Mutating a nanobody against a bacterial glyoxalase-like protein

Let us start with the surface that the nanobody covered. The target was a bacterial glyoxalase-like domain-containing protein, and the patch consisted mostly of two helical stretches, with loops and bits of strand around them. It mixed nonpolar side chains with polar ones, including several glutamates. Every structure and outcome here came from computation, and none was confirmed by experiment.

The target sequence was: MKLNLLVIRTQEPELLKAQHELLGMNFEYHKHEKGPYHYACETNGFVFEIYPLTKSMTVADASLRLGFDVRNLPQTIEILKETNWKILSDIQKTPWGQTAVIQDLDGRKVELKDKIL

The starting binder was: EVQLVESGGGVVQPGGSLRLSCAASGSINPINIMAWYRQAPGKQRELVALITRRRVTRSADSVKGRFTISRVNAKDTVYLQMNSLRPEDTALYYCYMIQFYRRSFSLYWGQGTLVTVSS

Predicted complex (target, then binder):
């Protein structure tokens, strides 16, 4: 069993998509059947999607934590320092490699791990 | 409000070069990122390259080593030097800016400039 789909919802789909593009993600804008238009990023059989809030939602769910492998974590963090990503933890050495923690416009924490090349 | 005006598109043979420019005007915030996106026929718009105010850059893998993004902050102008052009680089190229404010941010798009690479 492997995780192959993650959907997050936001009041600001275009702005959150722009935040994730700054991490190096590429998105397509589309819809499935009767669902709303949304942004989708597919990498290696994993699909990450950004949806608008449903009508019953008043705020985005900020309790979700995300983790991404990124190429060139130092360069990524230097870009993000000049953006609306909040840097909660700059690059730290851990037993699992170099990591940083950032926070999106909805308050979700995102862990970035340097991808070994 | 911010206006982005692109120039420098055109028709060029494979292996050729072009330099795109984009001038930003209006209410420019000191904290911003400028970028180039492109949209090829029948495809979704994709990021080509971005540059921060402190000139940290990232480029798409498909253009690394061939395209160079740069900026002149005093002119609020971003450039894309495109070398070793290929037919698959044919697209409408858009200037993009994201500006960051204390409690918000705004996105801006240019009209696009067409680049055609044909043999």
């Amino acid at each position: 069993m492997k995780l192959n789909l993650l959907v997050i919802r936001t009041q600001e789909p275009e702005l959150l998509k722009a935040q994730h593009e700054l991490l190096g993600m590429n998105f397509e804008y589309h819809k499935h059947e009767k669902g709303p238009y949304h942004y989708a990023c597919e990498t290696n059989g994993f699909v990450f999607e950004i949806y608008p809030l449903t009508k019953s939602m008043t705020v985005a769910d900020a309790s979700l934590r995300l983790g991404f492998d990124v190429r060139n974590l130092p360069q990524t963090i230097e870009i993000l320092k000049e953006t609306n990503w909040k840097i909660l933890s700059d690059i730290q050495k851990t037993p699992w490699g170099q990591t940083a923690v950032i926070q999106d416009l909805d308050g979700r924490k995102v862990e970035l791990k340097d991808k070994i090349l | 409000e911010v206006q982005l005006v692109e120039s420098g598109g055109g028709v060029v043979q494979p292996g050729g070069s072009l330099r795109l420019s984009c001038a930003a005007s209006g209410s420019i915030n000191p904290i911003n990122i400028m970028a180039w996106y492109r949209q090829a026929p029948g495809k979704q718009r994709e990021l080509v390259a971005l540059i921060t105010r402190r000139r940290v850059t990232r480029s798409a893998d498909s253009v690394k080593g061939r395209f160079t993004i740069s900026r002149v902050n005093a002119k609020d102008t971003v450039y894309l030097q495109m070398n070793s052009l290929r037919p698959e680089d044919t697209a409408l190229y858009y200037c993009y800016m994201i500006q960051f404010y204390r409690r918000s941010f705004s996105l801006y798009w240019g009209q696009g400039t067409l680049v055609t690479v044909s043999s």

The binder's CDR2 loop lay against target E78, I79 and E82. Its CDR3 reached from target E14, L15 and A18 to T83 and N84, while its framework met target E21, E28 and R71. A script chose the mutations, always in the binder, and each trial was built on the running best and compared with it.

The first trial paired I31K with F100I. In CDR1, I31 had only grazed target E82, while F100 in CDR3 had rested on target T83 and N84. This variant was predicted to be a stronger binder than the start, and it became the running best. K31 packed against target E82, I100 kept both of the ring's partners, and the backbones of binder Y101 and S104 gained hydrogen bonds to target N84. Lysine plausibly suited its acidic neighbor, though neither mutation was tested alone.

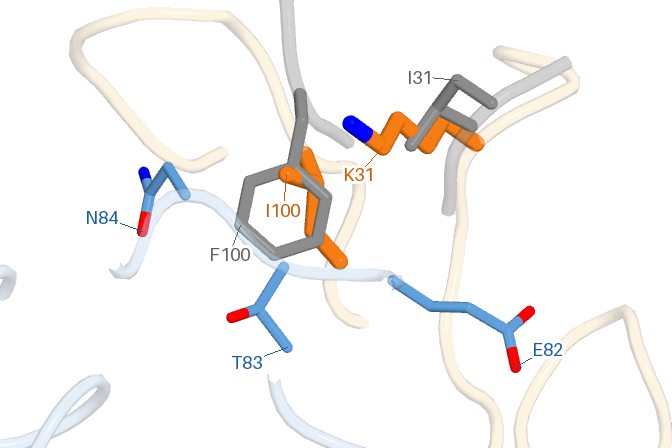
F100I and I31K beside target E82, T83 and N84, with old side chains in gray, new ones in orange and target residues in blue. Each close-up shows one of several predicted models, with close polar atoms joined by dashes; the discussion ignores those that don't recur across predictions.

Next came F105V, in CDR3, where the ring had touched target L15, A18, Q19, L22 and N84. The computed verdict was neutral, so F105 stayed. Valine reached only L15 and N84, and both new backbone bonds disappeared. Binder I98 and L107, however, picked up target L22 and L15 respectively, perhaps compensating.

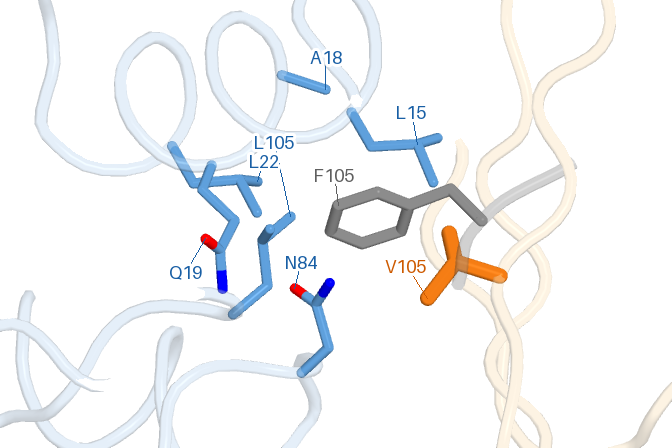
F105V among target L15, A18, Q19, L22 and N84.

R102S changed a CDR3 arginine that had merely brushed target N84 and L105. Predicted binding was on par with that of the running best, which stood. Serine's contacts were just as faint, suggesting that this side chain contributed little.

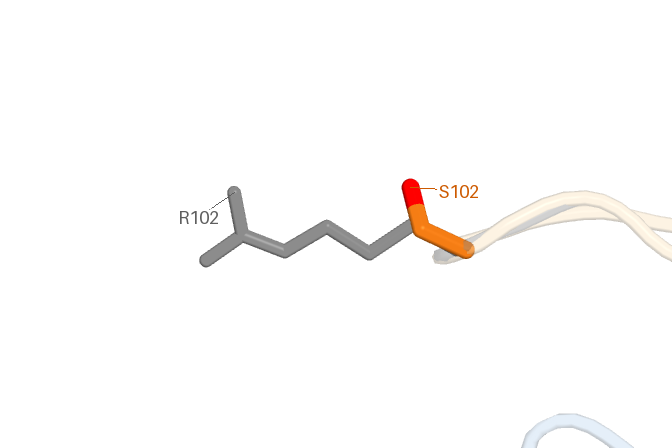
R102S, with no target residue near enough to draw.

I100N put a polar amide where isoleucine had packed against target T83 and N84. Carrying it, the binder was expected to be weaker than the running best. Asparagine lost T83, and despite some new contacts elsewhere, the backbone bonds from binder R54 and Y101 vanished. The position seemed to prefer a nonpolar side chain.

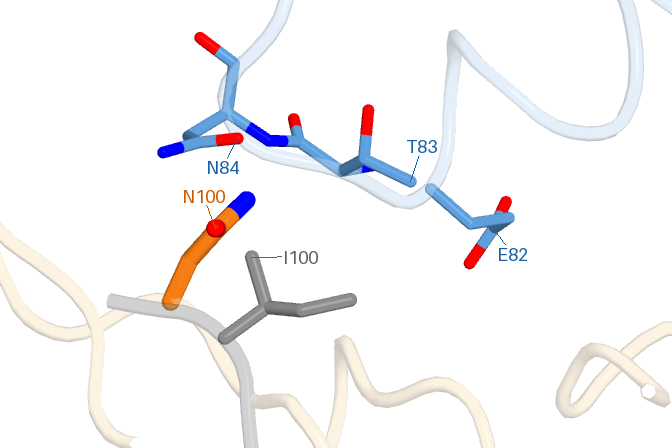
I100N next to target E82, T83 and N84.

Then T52R was combined with F105M. In CDR2, T52 had packed against target I79 and E82 and hydrogen-bonded to the latter, while F105 had covered the patch around target L15. The variant was predicted to be a far weaker binder, and it could not be placed reliably on the target. Arginine may have been too large for threonine's spot, but this trial alone could not separate the mutations.

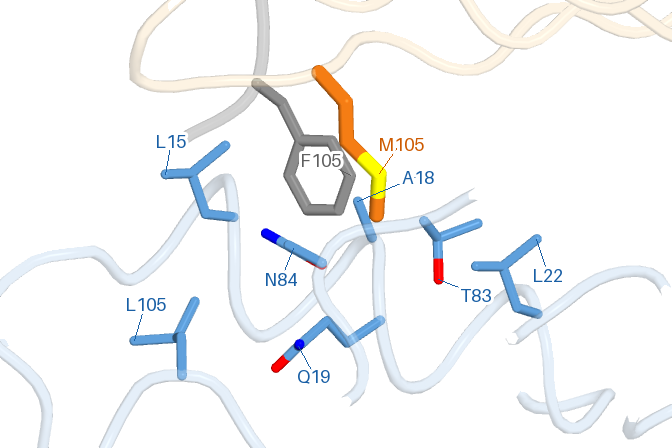
F105M with target L15, A18, Q19, L22, T83 and N84.

R53K altered a CDR2 residue that had bonded to target E82 through its backbone. The prediction came back neutral, and R53 remained. Lysine kept both the bond and the positive charge, which probably explained the tie.

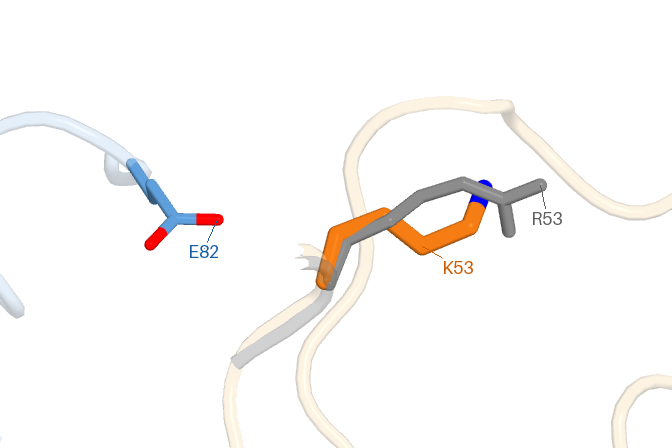
R53K beside target E82.

R58M and S104H came together. R58, in CDR2, had hydrogen-bonded to the backbone of target L22 and leaned on target I79; S104, in CDR3, had made its backbone bond to target N84. Modelled binding was worse than that of the running best. Methionine only skimmed the surface, histidine had no lasting contact, and binder Y101 lost its bond too. Either mutation could have been costly, since each gave up a hydrogen bond.

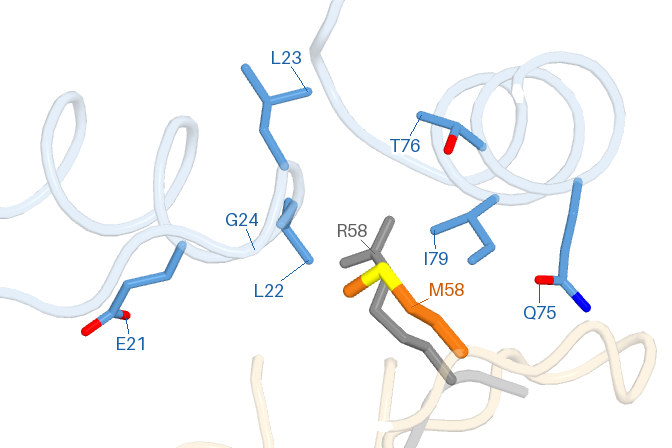
R58M near target L22, G24, Q75 and I79.

The next trial joined L50I, where the CDR2 leucine had rested on target I79, with Y101E, where the CDR3 backbone had bonded to target N84. With these, the binder was expected to be weaker than the running best. I50 lost target I79, E101 made no stable contact, and binder S104 lost its bond. Those losses apparently outweighed gains elsewhere, including a salt bridge from binder R54 to target E78.

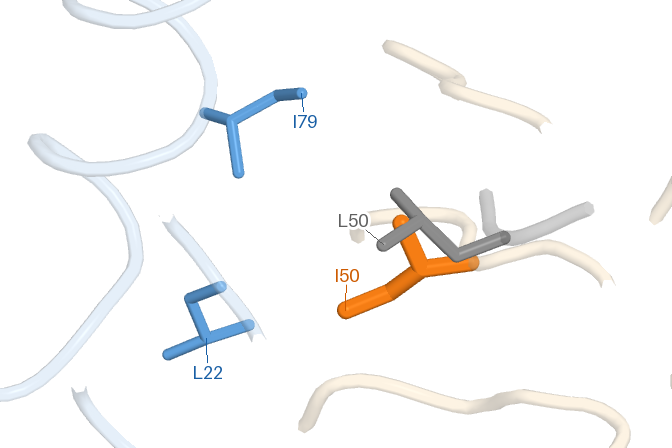
L50I with target L22 and I79.

R58Y and S104Y revisited the residues that had bonded to target L22 and N84 respectively. This variant was predicted to bind far more weakly than the running best. No trustworthy arrangement emerged, so there were no contacts to interpret. One or both bulky rings may simply not have fitted.

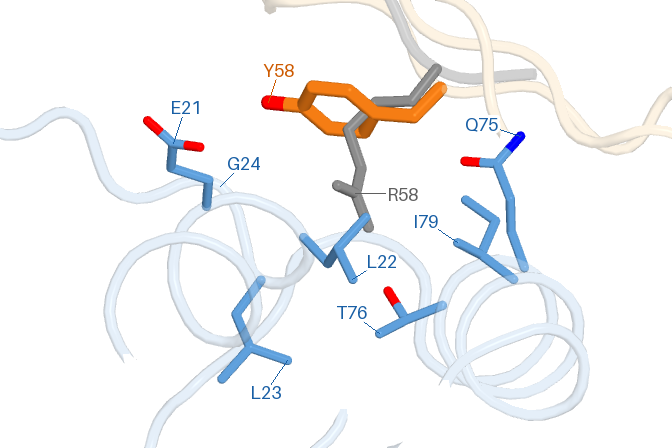
R58Y near target E21, L22, Q75 and I79.

R54L was tried with L107T. R54, in CDR2, had held target E82 through packing and a backbone bond, and L107, in CDR3, had touched target E14. The computed verdict was no change, and neither was kept. Leucine preserved both contacts with E82, while threonine let go of E14. Arginine thus seemed dispensable at position 54.

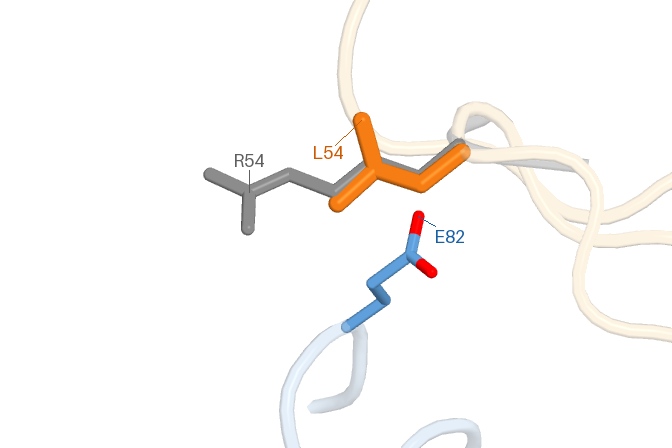
R54L beside target E82.

R54H and L107H replaced those same partners of target E82 and E14. Predicted binding was worse than that of the running best. H54 kept the old contacts and added a hydrogen bond to E82, while H107 made no lasting contact. Since T107 had also come away without a net cost, the contacts did not explain the difference.

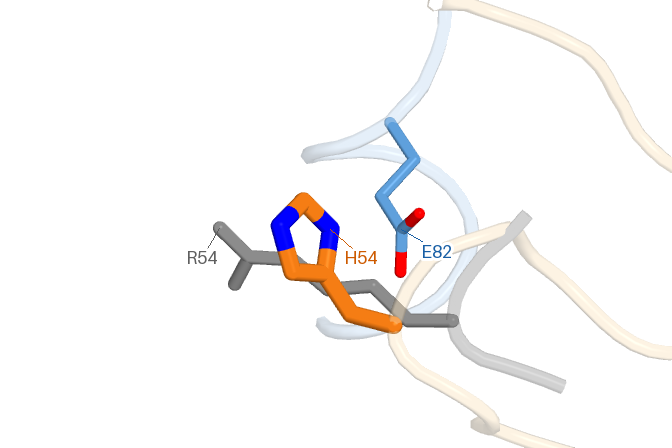
R54H beside target E82.

F105M was then made alone, replacing the ring that had spanned target L15, A18, Q19, L22 and N84. Carrying it, the binder was expected to be stronger, and it became the running best. Methionine touched L15 and N84, while binder I98 gained target L22 and binder L107 gained target L15. Valine had done much the same, and both lost the bond from binder Y101, but methionine preserved the one from binder S104. Perhaps its longer, flexible chain fitted more comfortably. The result also pointed to T52R as the likely trouble in the earlier pair.

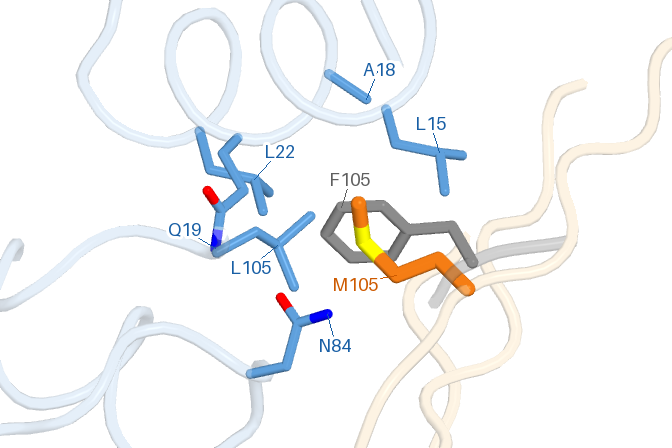
F105M among target L15, A18, Q19, L22 and N84.

R102M returned to the arginine that had only grazed target N84. The variant was predicted to bind no differently from the running best, and it was set aside. Methionine hardly reached N84 either, again suggesting a peripheral position.

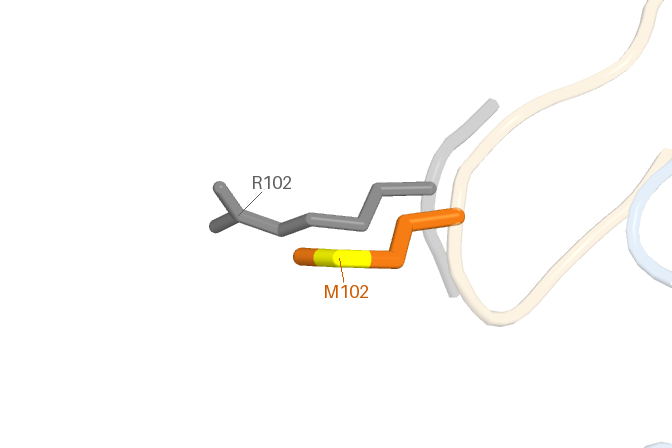
R102M, with no target residue within drawing range.

R53E came with L107Q. R53 had made its backbone bond to target E82, and L107 by now lay across target E14, L15 and A18. The predicted verdict was a loss. E53 kept the bond but brought a negative charge close to E82. Q107 hydrogen-bonded to E14 while giving up L15 and A18, and binder Y37 lost its bond to target E21. Repulsion, reduced nonpolar packing or both could have been responsible.

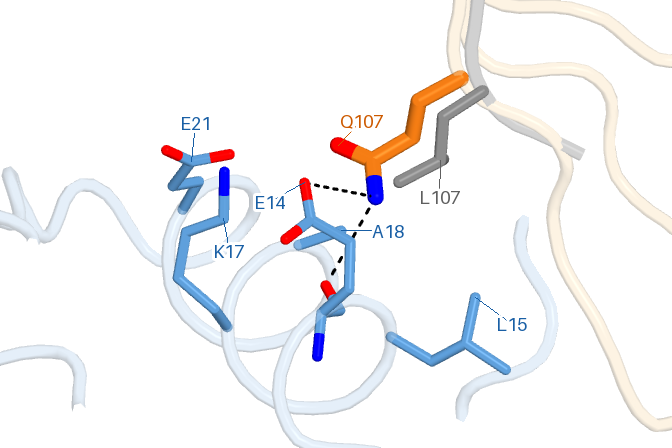
L107Q with target E14, L15, K17, A18 and E21.

I98R introduced a charge where the CDR3 isoleucine had rested against target L22. Computed binding was far worse than that of the running best. Yet arginine still touched L22, bonded to the backbone of target A18 and formed a salt bridge with target E21. Elsewhere, binder R54 lost its backbone bond, and binder R103 approached the similarly charged target K86. Fitting a long, charged group against this nonpolar spot probably cost more than the new bonds repaid.

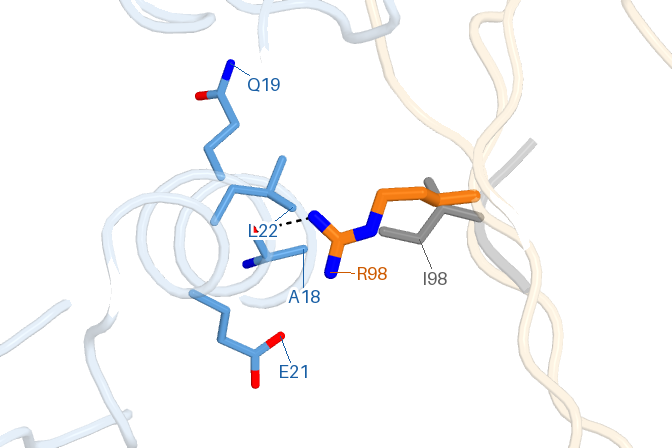
I98R near target A18, Q19, E21 and L22.

T52E and R58G changed two residues that had packed against target I79. T52 had also bonded to target E82, and R58 to the backbone of target E21 and L22. With both mutations, the binder was expected to be far weaker than the running best, and its placement was uncertain. Glutamate may have repelled E82, and glycine had no side chain to replace arginine's bonds.

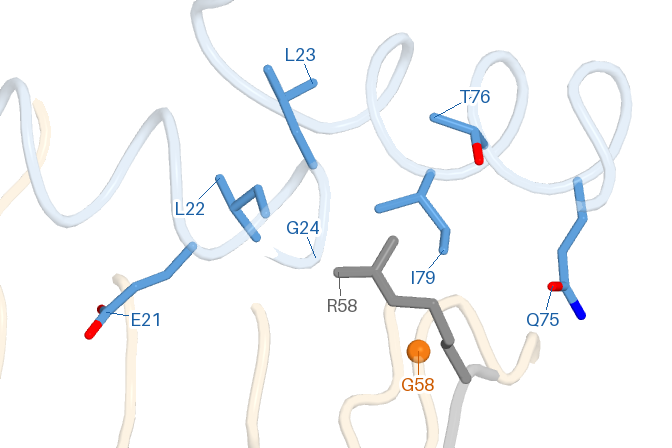
R58G laid onto the earlier design's pose, near target E21, L22, Q75 and I79.

Y101F was paired with L107Y. Y101 by then only brushed target N84, whereas L107 covered target E14, L15 and A18. The variant was predicted to be a far weaker binder than the running best. F101 had no stable contact, Y107 lost E14, and binder I98 came off target L22. The larger residue at 107 may have displaced the loop, though these modest changes hardly explained so large a drop.

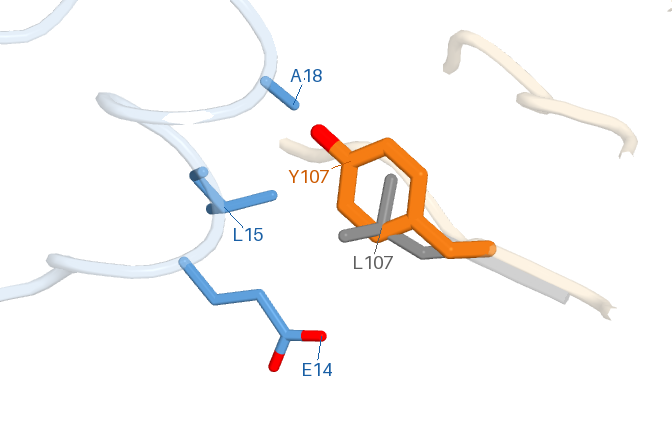
L107Y against target E14, L15 and A18.

P30S was made with I100F. P30, in CDR1, had no regular partner, and I100 had touched target T83 and N84. The computed verdict was a gain, and both entered the running best. S30 stayed clear of the target, while the restored phenylalanine reached target L22, E82, T83 and N84. Binder K31 gained packing and a hydrogen bond with target T83, and binder R103 bonded to target N84, which binder M105 no longer touched. The ring's broader reach may have helped, as may removing a rigid proline beside K31.

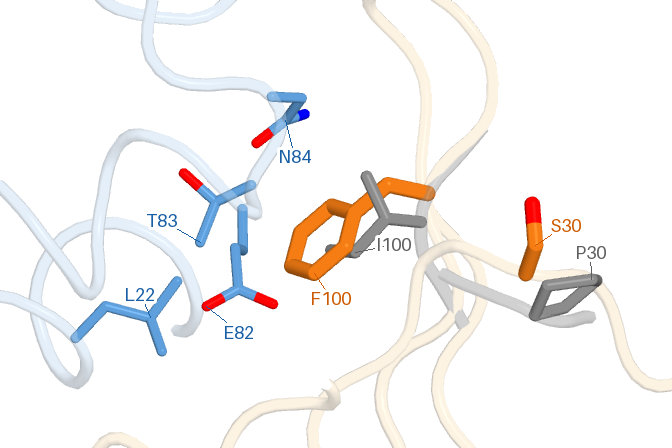
I100F and P30S with target L22, E82, T83 and N84.

Y96K changed a CDR3 tyrosine that had lightly touched target A18 and E21. Predicted binding matched that of the running best, so Y96 stayed. Lysine formed a salt bridge with E21, but binder I98 and F100 lost target L22, and binder R58 lost its bond to E21. The gains and losses seemingly cancelled.

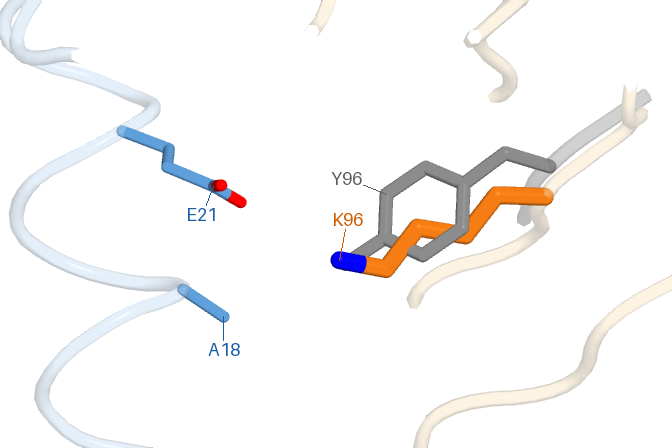
Y96K beside target A18 and E21.

The best design overall therefore carried P30S, I31K and F105M, with position 100 back at its original phenylalanine. It was predicted to bind far better than the start, and its interface was modelled with confidence.

Its sequence was: EVQLVESGGGVVQPGGSLRLSCAASGSINSKNIMAWYRQAPGKQRELVALITRRRVTRSADSVKGRFTISRVNAKDTVYLQMNSLRPEDTALYYCYMIQFYRRSMSLYWGQGTLVTVSS

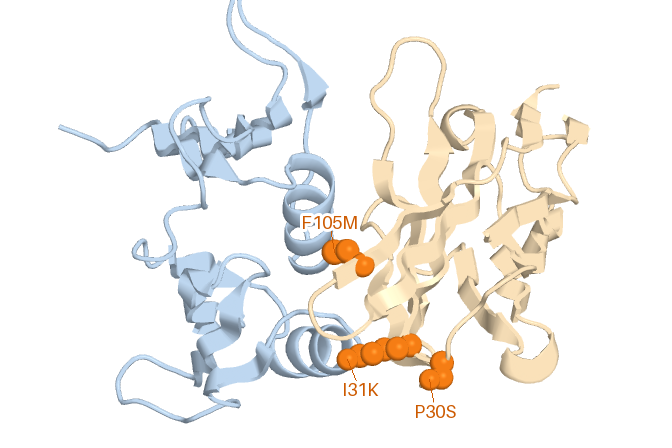
The whole final complex, with the target in pale blue, the binder in pale orange and side chains that differ from the start as orange spheres.

So what did this target want from a binder? In CDR3, the predictions favored nonpolar side chains of suitable shape: I98 on target L22, F100 between target L22 and the loop at T83 and N84, and flexible M105 alongside L107 over target L15 and A18. In CDR1, they favored lysine at 31 near target E82 and serine at 30, although each arrived with another mutation.

In CDR2, the predictions favored keeping L50 and the small, polar T52 against target I79, with R58 bonding to the target's backbone, again on the evidence of paired mutations. Binder positions 53 and 54 bonded to target E82 through their backbones and tolerated some substitutions, while binder position 102 accepted both that were tried.

The predictions went against a polar side chain at binder position 100 and arginine at 98. Less directly, they discouraged acids near target E82, bulk at binder position 52, rings at 104 or 107, and any of the tested replacements for R58. New salt bridges did not improve predicted binding when existing packing or backbone bonds were lost along the way.